User: The target is a HigA family addiction module antidote protein from Pseudomonadota: MTRISNPPHPGETLREDVLPALGLTVTEAAAQLGVTRAALSRVLNGRAAISPEMALRIEGWLGIENGGRADLWLAEQLAYDLAQARAKGMPKVIRARA
The starting binder is an antibody Fv: VH: EVQLVESGGGLVQPGRSLRLSCAASGFTSRFSISNWVRQAPGKGLEWVSGIFPTASYTSYADSVQGRFTISRDNGKNSLYLQMNSLRAEDTALYFCAKLILVARNGISTWVWGQGTMVTVSS VL: QSELTQPRSVSGSPGQSVTISCTGSSSNIGGGYGVHWYQQHPGKAPKLLISGDNKRPSGVPDRFSGSKSGNTASLTISGLQAEDEADYYCQSFVYSTSSHVFGTGTDVTVL

A model of the two together, with the target as the first chain:
Amino acid sequence: MTRISNPPHPGETLREDVLPALGLTVTEAAAQLGVTRAALSRVLNGRAAISPEMALRIEGWLGIENGGRADLWLAEQLAYDLAQARAKGMPKVIRARA
Amino acid sequence: EVQLVESGGGLVQPGRSLRLSCAASGFTSRFSISNWVRQAPGKGLEWVSGIFPTASYTSYADSVQGRFTISRDNGKNSLYLQMNSLRAEDTALYFCAKLILVARNGISTWVWGQGTMVTVSS
Amino acid sequence: QSELTQPRSVSGSPGQSVTISCTGSSSNIGGGYGVHWYQQHPGKAPKLLISGDNKRPSGVPDRFSGSKSGNTASLTISGLQAEDEADYYCQSFVYSTSSHVFGTGTDVTVL
């Protein structure tokens, strides 16, 4: 997998690419996903992570063959979260000792 | 209107390498599954490789696994296929094809380029 | 699964109907994913004819129809015309490898 130096939040992909391709408003997409508009909006704006449950909703929504694989959405979220954590600096820990 | 143009084909000797490019224009959605599909002269279509829009996940046909590498450059709106250790059986017209999600009636659509010819012979 | 099975050739007279079968397995056609059909004239890129088992894109004549049952998809050309002489391919998604598989291709001849 090619490393991306500043991975975007996966909610950006939903907001900028998926919703426009589907021709849906946030309200319509939230209804189809079975979540509140507020919950979806937080994900779209990077204020909430894509949870495993949301990833499974996206998988059922788009279809696996159309880019809806839950594990890939979660992998993108993980890359974002880890990049954010690294930007805050490494935690101070002691190397493991026996 | 999405348009795909392949380039980089040519005549090469067995064991050599080529890099194919696919430039996309008129792109209506960046959320697409990008693919290479090939067709040997007088033969059918064979899927070669694909790259997903999420996590840059890649997959390959068994016949090319370990020799070919698919990649993309979103800044240049381009798709690539690095072909190493070429063999005579890799001779084919190589198409760039994108599966595009379309919402209106639930139809996914495939957009194809014109193809670029790769010939591997002595 | 590297290929979906199609008959090598099918022929019919103008105005007749022909049907092309595409047989796979539960890991592709039988997995609930949309089957696509392509028409390819000599020297041309494939053209999408049927999407998602049975949907015609804009500009495709209504004499083309698709269906799917179990592990088999079918393309029917009713009212066969001379310009329908071409190669036809089916295509399905393969979940286990996140890949695609094409049918072996069918050469349709108009007598």
What is the site like?

Advisor: It combines hydrophobic helix residues of the target, including Val18, Leu22, Leu62, Leu72 and Trp73, with a loop from Ile64 to Arg69. Numbering is sequential along each chain, not by an antibody scheme. All structures and binding effects here are computed rather than measured.

User: Take this Fv as the template. VH S108L replaces a serine that hydrogen-bonds to target Asn66. Does it make binding less effective?

Advisor: Yes, the prediction is less effective binding, with no reliable pose. Leucine cannot make that bond and may crowd the loop.

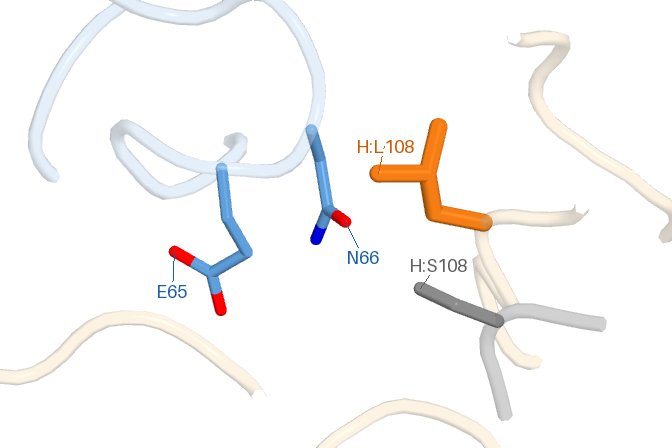
VH S108L, with the old side chain gray, the new one orange, and target Glu65 and Asn66 blue. These views use one predicted model apiece and draw its polar contacts as dashes; the text counts only contacts that most of the models share.

User: VH Leu99 only grazes target Glu65 and Asn66. How would you describe the impact of L99F?

Advisor: Negative, most likely. No dependable complex is predicted, perhaps because a rigid ring fits poorly here.

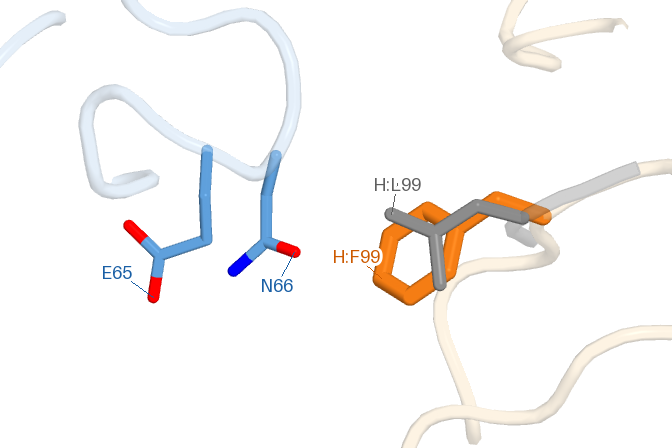
VH L99F, overlaid on the template's pose, near target Glu65 and Asn66.

User: VL Phe93 rests against target Ile64 and Glu65. Does binding survive F93N intact?

Advisor: No, it is predicted to weaken. The mutant cannot be placed confidently, so contacts offer no explanation.

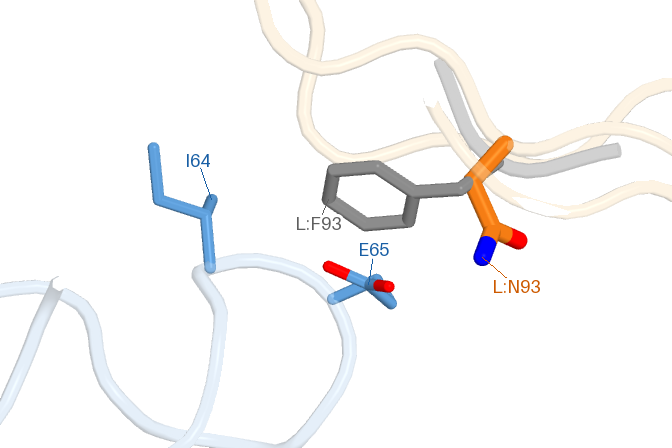
VL F93N, overlaid on the template's pose, near target Ile64 and Glu65.

User: VH Phe31 nestles among target Thr13, Val18, Leu62, Gly67 and Trp73, while VL Tyr33 brushes Glu65. Do VH F31L and VL Y33H together make the binder less effective?

Advisor: Yes, less effective in the model, with an uncertain pose. Leucine may underfill the hollow, but either substitution could be responsible.

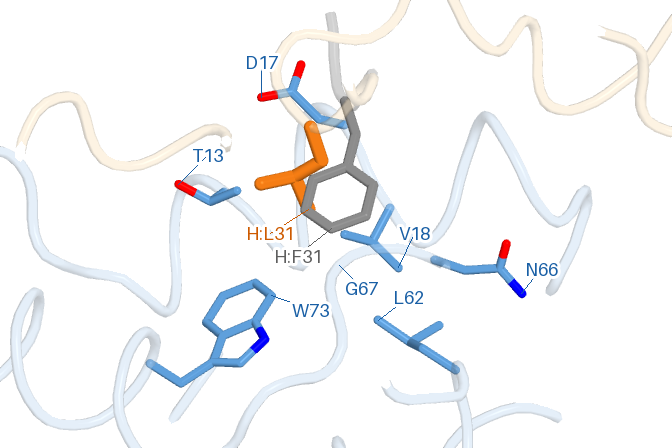
VH F31L, overlaid on the template's pose, near target Val18, Leu62 and Trp73.

User: What is the impact of VH F31N alone, in that same hollow?

Advisor: Negative, by prediction, and no clear pose emerges. A small polar amide probably suits those hydrophobic neighbours poorly.

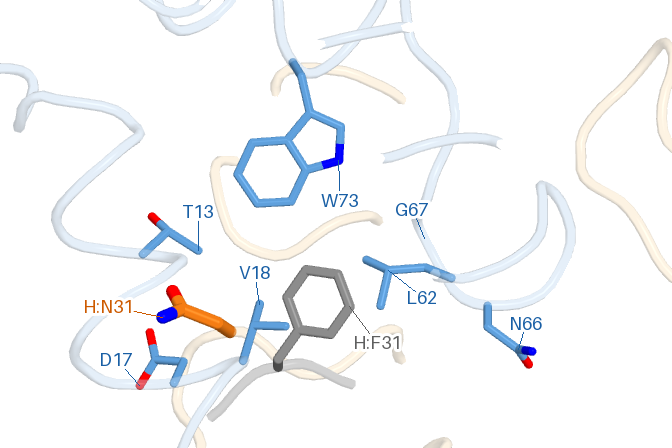
VH F31N, overlaid on the template's pose, near target Val18, Leu62 and Trp73.

User: Does binding survive VH F31Y there?

Advisor: Yes, predicted binding is about the same, so the template stays. Tyr31 packs only against target Thr13, while the VL Tyr95 backbone gains a hydrogen bond to target Arg69, possibly compensating.

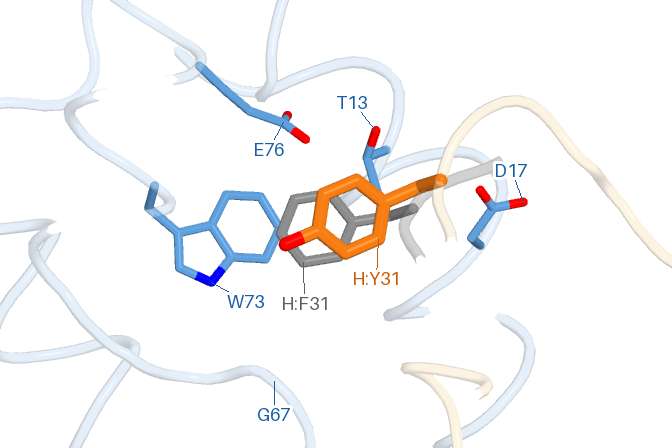
VH F31Y, with the template overlaid on the mutant's pose, near target Thr13, Asp17 and Trp73.

User: VH Thr54 touches target Leu72 and Trp73, and VH Leu99 skims the loop. Do T54V and L99K together render the binder less effective?

Advisor: No, it is predicted to be far more effective, and becomes the template. Val54 keeps both contacts and adds target Glu76, while Lys99 hydrogen-bonds to target Asn66. VH Tyr57 also reaches target Arg69, although VH Phe31 loses Thr13 and VH Ser108 loses its bond. Valine plausibly suits the hydrophobic helix face and lysine the polar loop, but this mutant cannot separate their effects.

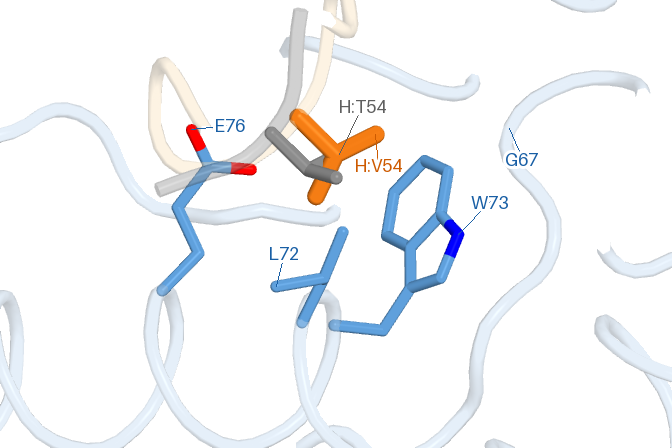
VH T54V near target Leu72, Trp73 and Glu76.

User: VH Phe31 now contacts target Asp17, Val18, Leu62, Gly67 and Trp73. How would you describe F31N on this template?

Advisor: Strongly negative, most likely, with no trustworthy pose computed. The two new residues apparently cannot make up for the missing ring.

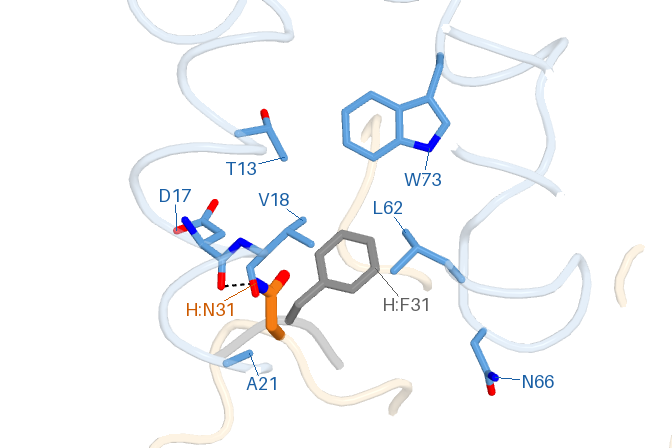
VH F31N near target Asp17, Val18, Leu62 and Trp73.

User: VH Val54 lies against target Leu72, Trp73 and Glu76, and VL Ser98 hydrogen-bonds to target Arg69. Does binding survive VH V54D with VL S98K?

Advisor: No, it is expected to weaken greatly, and the pose is unresolved. Like charges may repel, aspartate near Glu76 and lysine near Arg69, though neither effect is isolated.

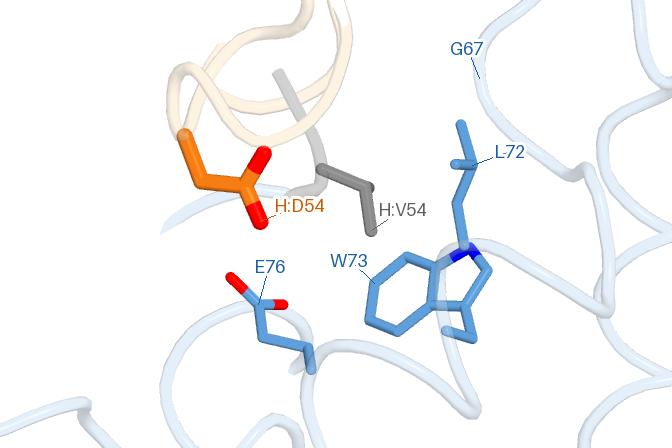
VH V54D, overlaid on the template's pose, near target Leu72, Trp73 and Glu76.

User: VH Leu101 meets target Leu22 and Asn66. Does L101F make binding less effective?

Advisor: Yes, according to the prediction. Phenylalanine keeps both contacts, but VL Tyr33 loses one with target Ile64. The larger ring may nudge the surrounding interface.

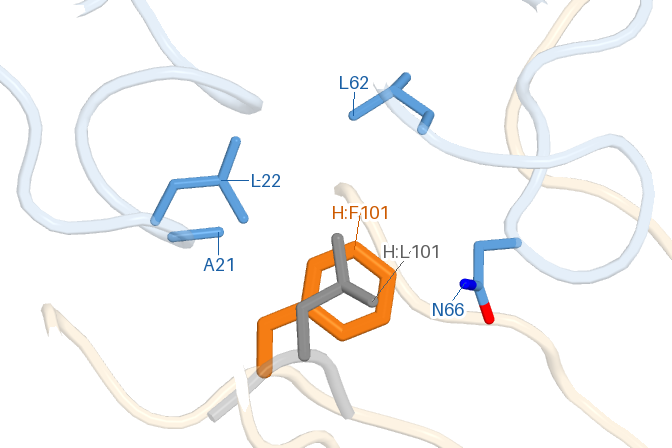
VH L101F near target Leu22 and Asn66.

User: VH Phe52 lies on target Gly67, Arg69 and Leu72. What impact does F52Y have?

Advisor: A strongly positive one is predicted, making this mutant the template. Tyrosine keeps that packing and hydrogen-bonds to the target backbone at Ile64, Gly67, Gly68 and Arg69. Its hydroxyl probably anchors the loop. VH Phe31, Ile33 and Pro53 also gain contacts, while VH Tyr57 loses target Arg69.

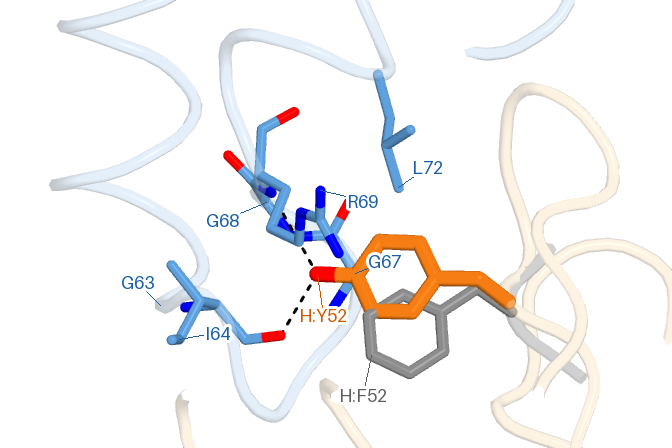
VH F52Y near target Ile64, Gly67, Gly68, Arg69 and Leu72.

User: VL Phe93 still touches target Ile64 and Glu65. Does binding survive F93E intact?

Advisor: Yes, and it improves in the model, so Glu93 joins the template. It only grazes Glu65. Elsewhere, VH Leu101 gains target Val18 and VH Ile107 gains target Leu62, while VH Arg104 loses its bonds to target Gly23 and Glu28. That repacking may help, but glutamate's own contacts do not explain the gain.

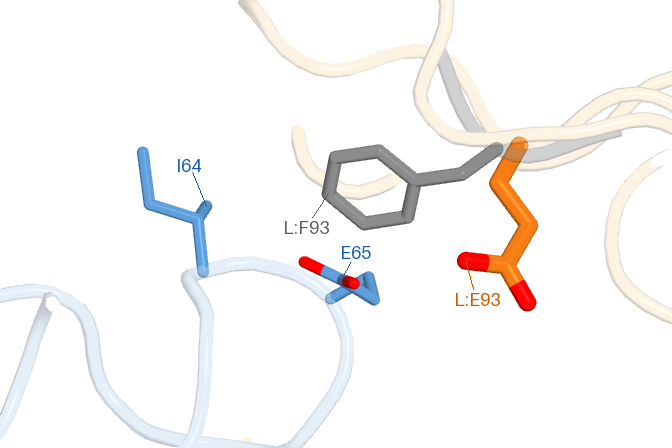
VL F93E near target Ile64 and Glu65.

User: VH Lys99 hydrogen-bonds to target Asn66 and the Glu65 backbone. Does reverting it with K99L render the binder less effective?

Advisor: Yes, far less effective by prediction. Leucine packs against Asn66 but makes neither bond, and several other contacts shift. This single substitution suggests that lysine's hydrogen bonding matters in its own right.

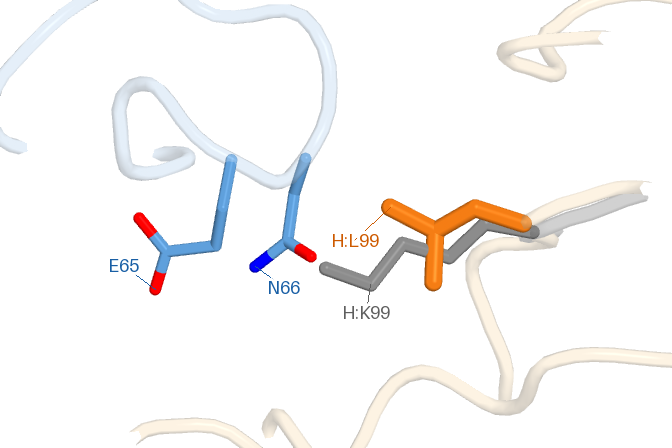
VH K99L near target Glu65 and Asn66.

User: VH Tyr57 leans on target Leu72. How would you describe the impact of Y57D?

Advisor: Negative, the model suggests. Aspartate still touches Leu72, but VH Leu101 and Ile107 lose target Val18 and Leu62, respectively. A short, charged side chain probably covers leucine less well than a ring.

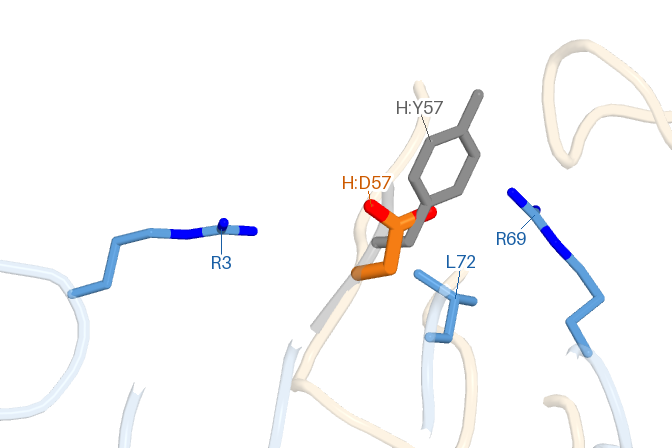
VH Y57D near target Arg69 and Leu72.

User: VH Tyr52 bonds to the target loop's backbone, and VH Val54 covers target Leu72, Trp73 and Glu76. Does binding survive Y52M with V54S?

Advisor: No, predicted binding weakens sharply, and the pose changes. Met52 touches Leu72 and Glu76, and Ser54 hydrogen-bonds to Glu76. Losing the loop anchor is a plausible cause, though both substitutions may contribute.

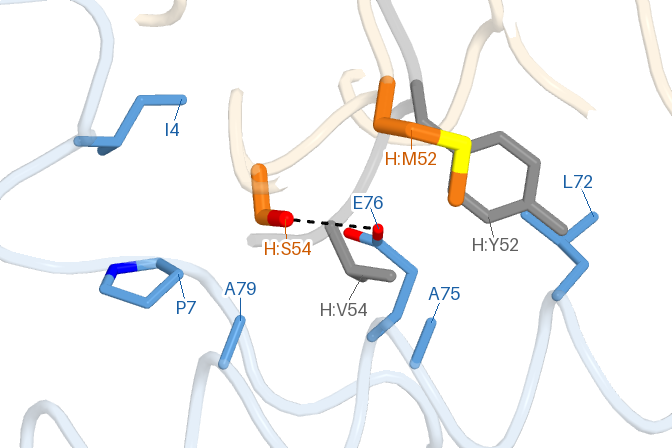
VH Y52M and V54S, with the template overlaid on the mutant's pose, near target Leu72 and Glu76.

User: VH Phe27 has no consistent target contact. Does F27I make the binder less effective?

Advisor: No, it is modelled as about equally effective, and the template stays. Isoleucine brushes target Glu16 and Pro20, while VH Leu101 loses target Val18. Position 27 seems peripheral.

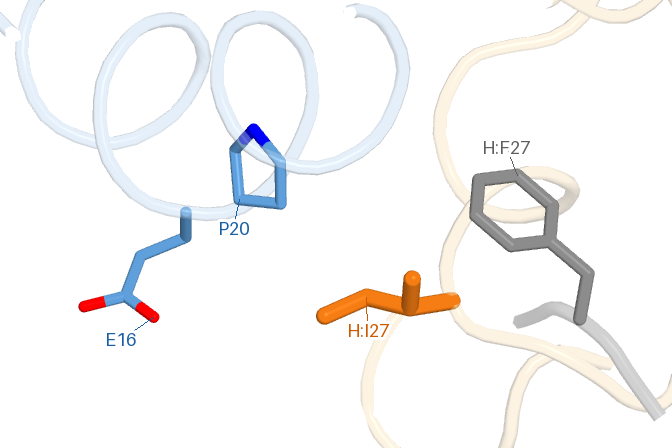
VH F27I, with the template overlaid on the mutant's pose, near target Glu16 and Pro20.

User: VH Leu101 now sits against target Val18, Ala21 and Leu22. What is the impact of L101W?

Advisor: It is expected to be negative. Tryptophan trades Val18 for target Leu62 and Asn66. VH Ile33 and Ile107 lose packing, and VH Ala103 loses its backbone hydrogen bond to Ala21, suggesting that the bulky ring displaces its neighbours.

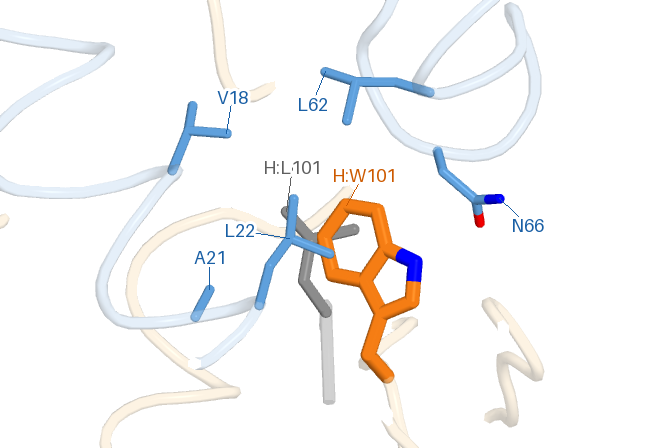
VH L101W near target Val18, Ala21, Leu22, Leu62 and Asn66.

User: Which design ranks best overall?

Advisor: The template carrying VH F52Y, T54V and L99K with VL F93E, predicted to bind far better than the start: VH: EVQLVESGGGLVQPGRSLRLSCAASGFTSRFSISNWVRQAPGKGLEWVSGIYPVASYTSYADSVQGRFTISRDNGKNSLYLQMNSLRAEDTALYFCAKKILVARNGISTWVWGQGTMVTVSS VL: QSELTQPRSVSGSPGQSVTISCTGSSSNIGGGYGVHWYQQHPGKAPKLLISGDNKRPSGVPDRFSGSKSGNTASLTISGLQAEDEADYYCQSEVYSTSSHVFGTGTDVTVL

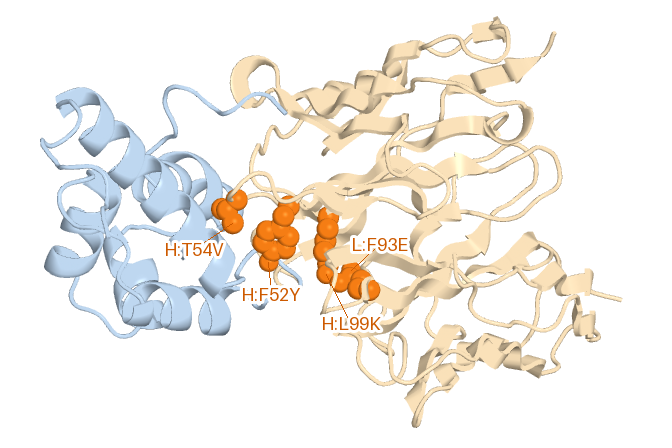
The final complex, with the target pale blue, the binder pale orange, and side chains that differ from the start as orange spheres.

User: What does this target want from a binder?

Advisor: The predictions favor hydrogen bonds to its Ile64 to Arg69 loop, surrounded by hydrophobic packing on its helices. VH Tyr52 and Lys99 supply the key bonds, supported by serines at VH 108 and VL 98.

For packing, they favor an aromatic ring at VH 31, tyrosine at VH 57 and leucine at VH 101. Valine appears to suit VH 54, although that position only changes alongside another. Glutamate is preferred at VL 93, for unclear reasons.

They disfavor asparagine at VH 31 or VL 93, aspartate at VH 57, leucine or phenylalanine at VH 99, large rings at VH 101 and leucine at VH 108. Like charges facing target Glu76 or Arg69 are probably also best avoided.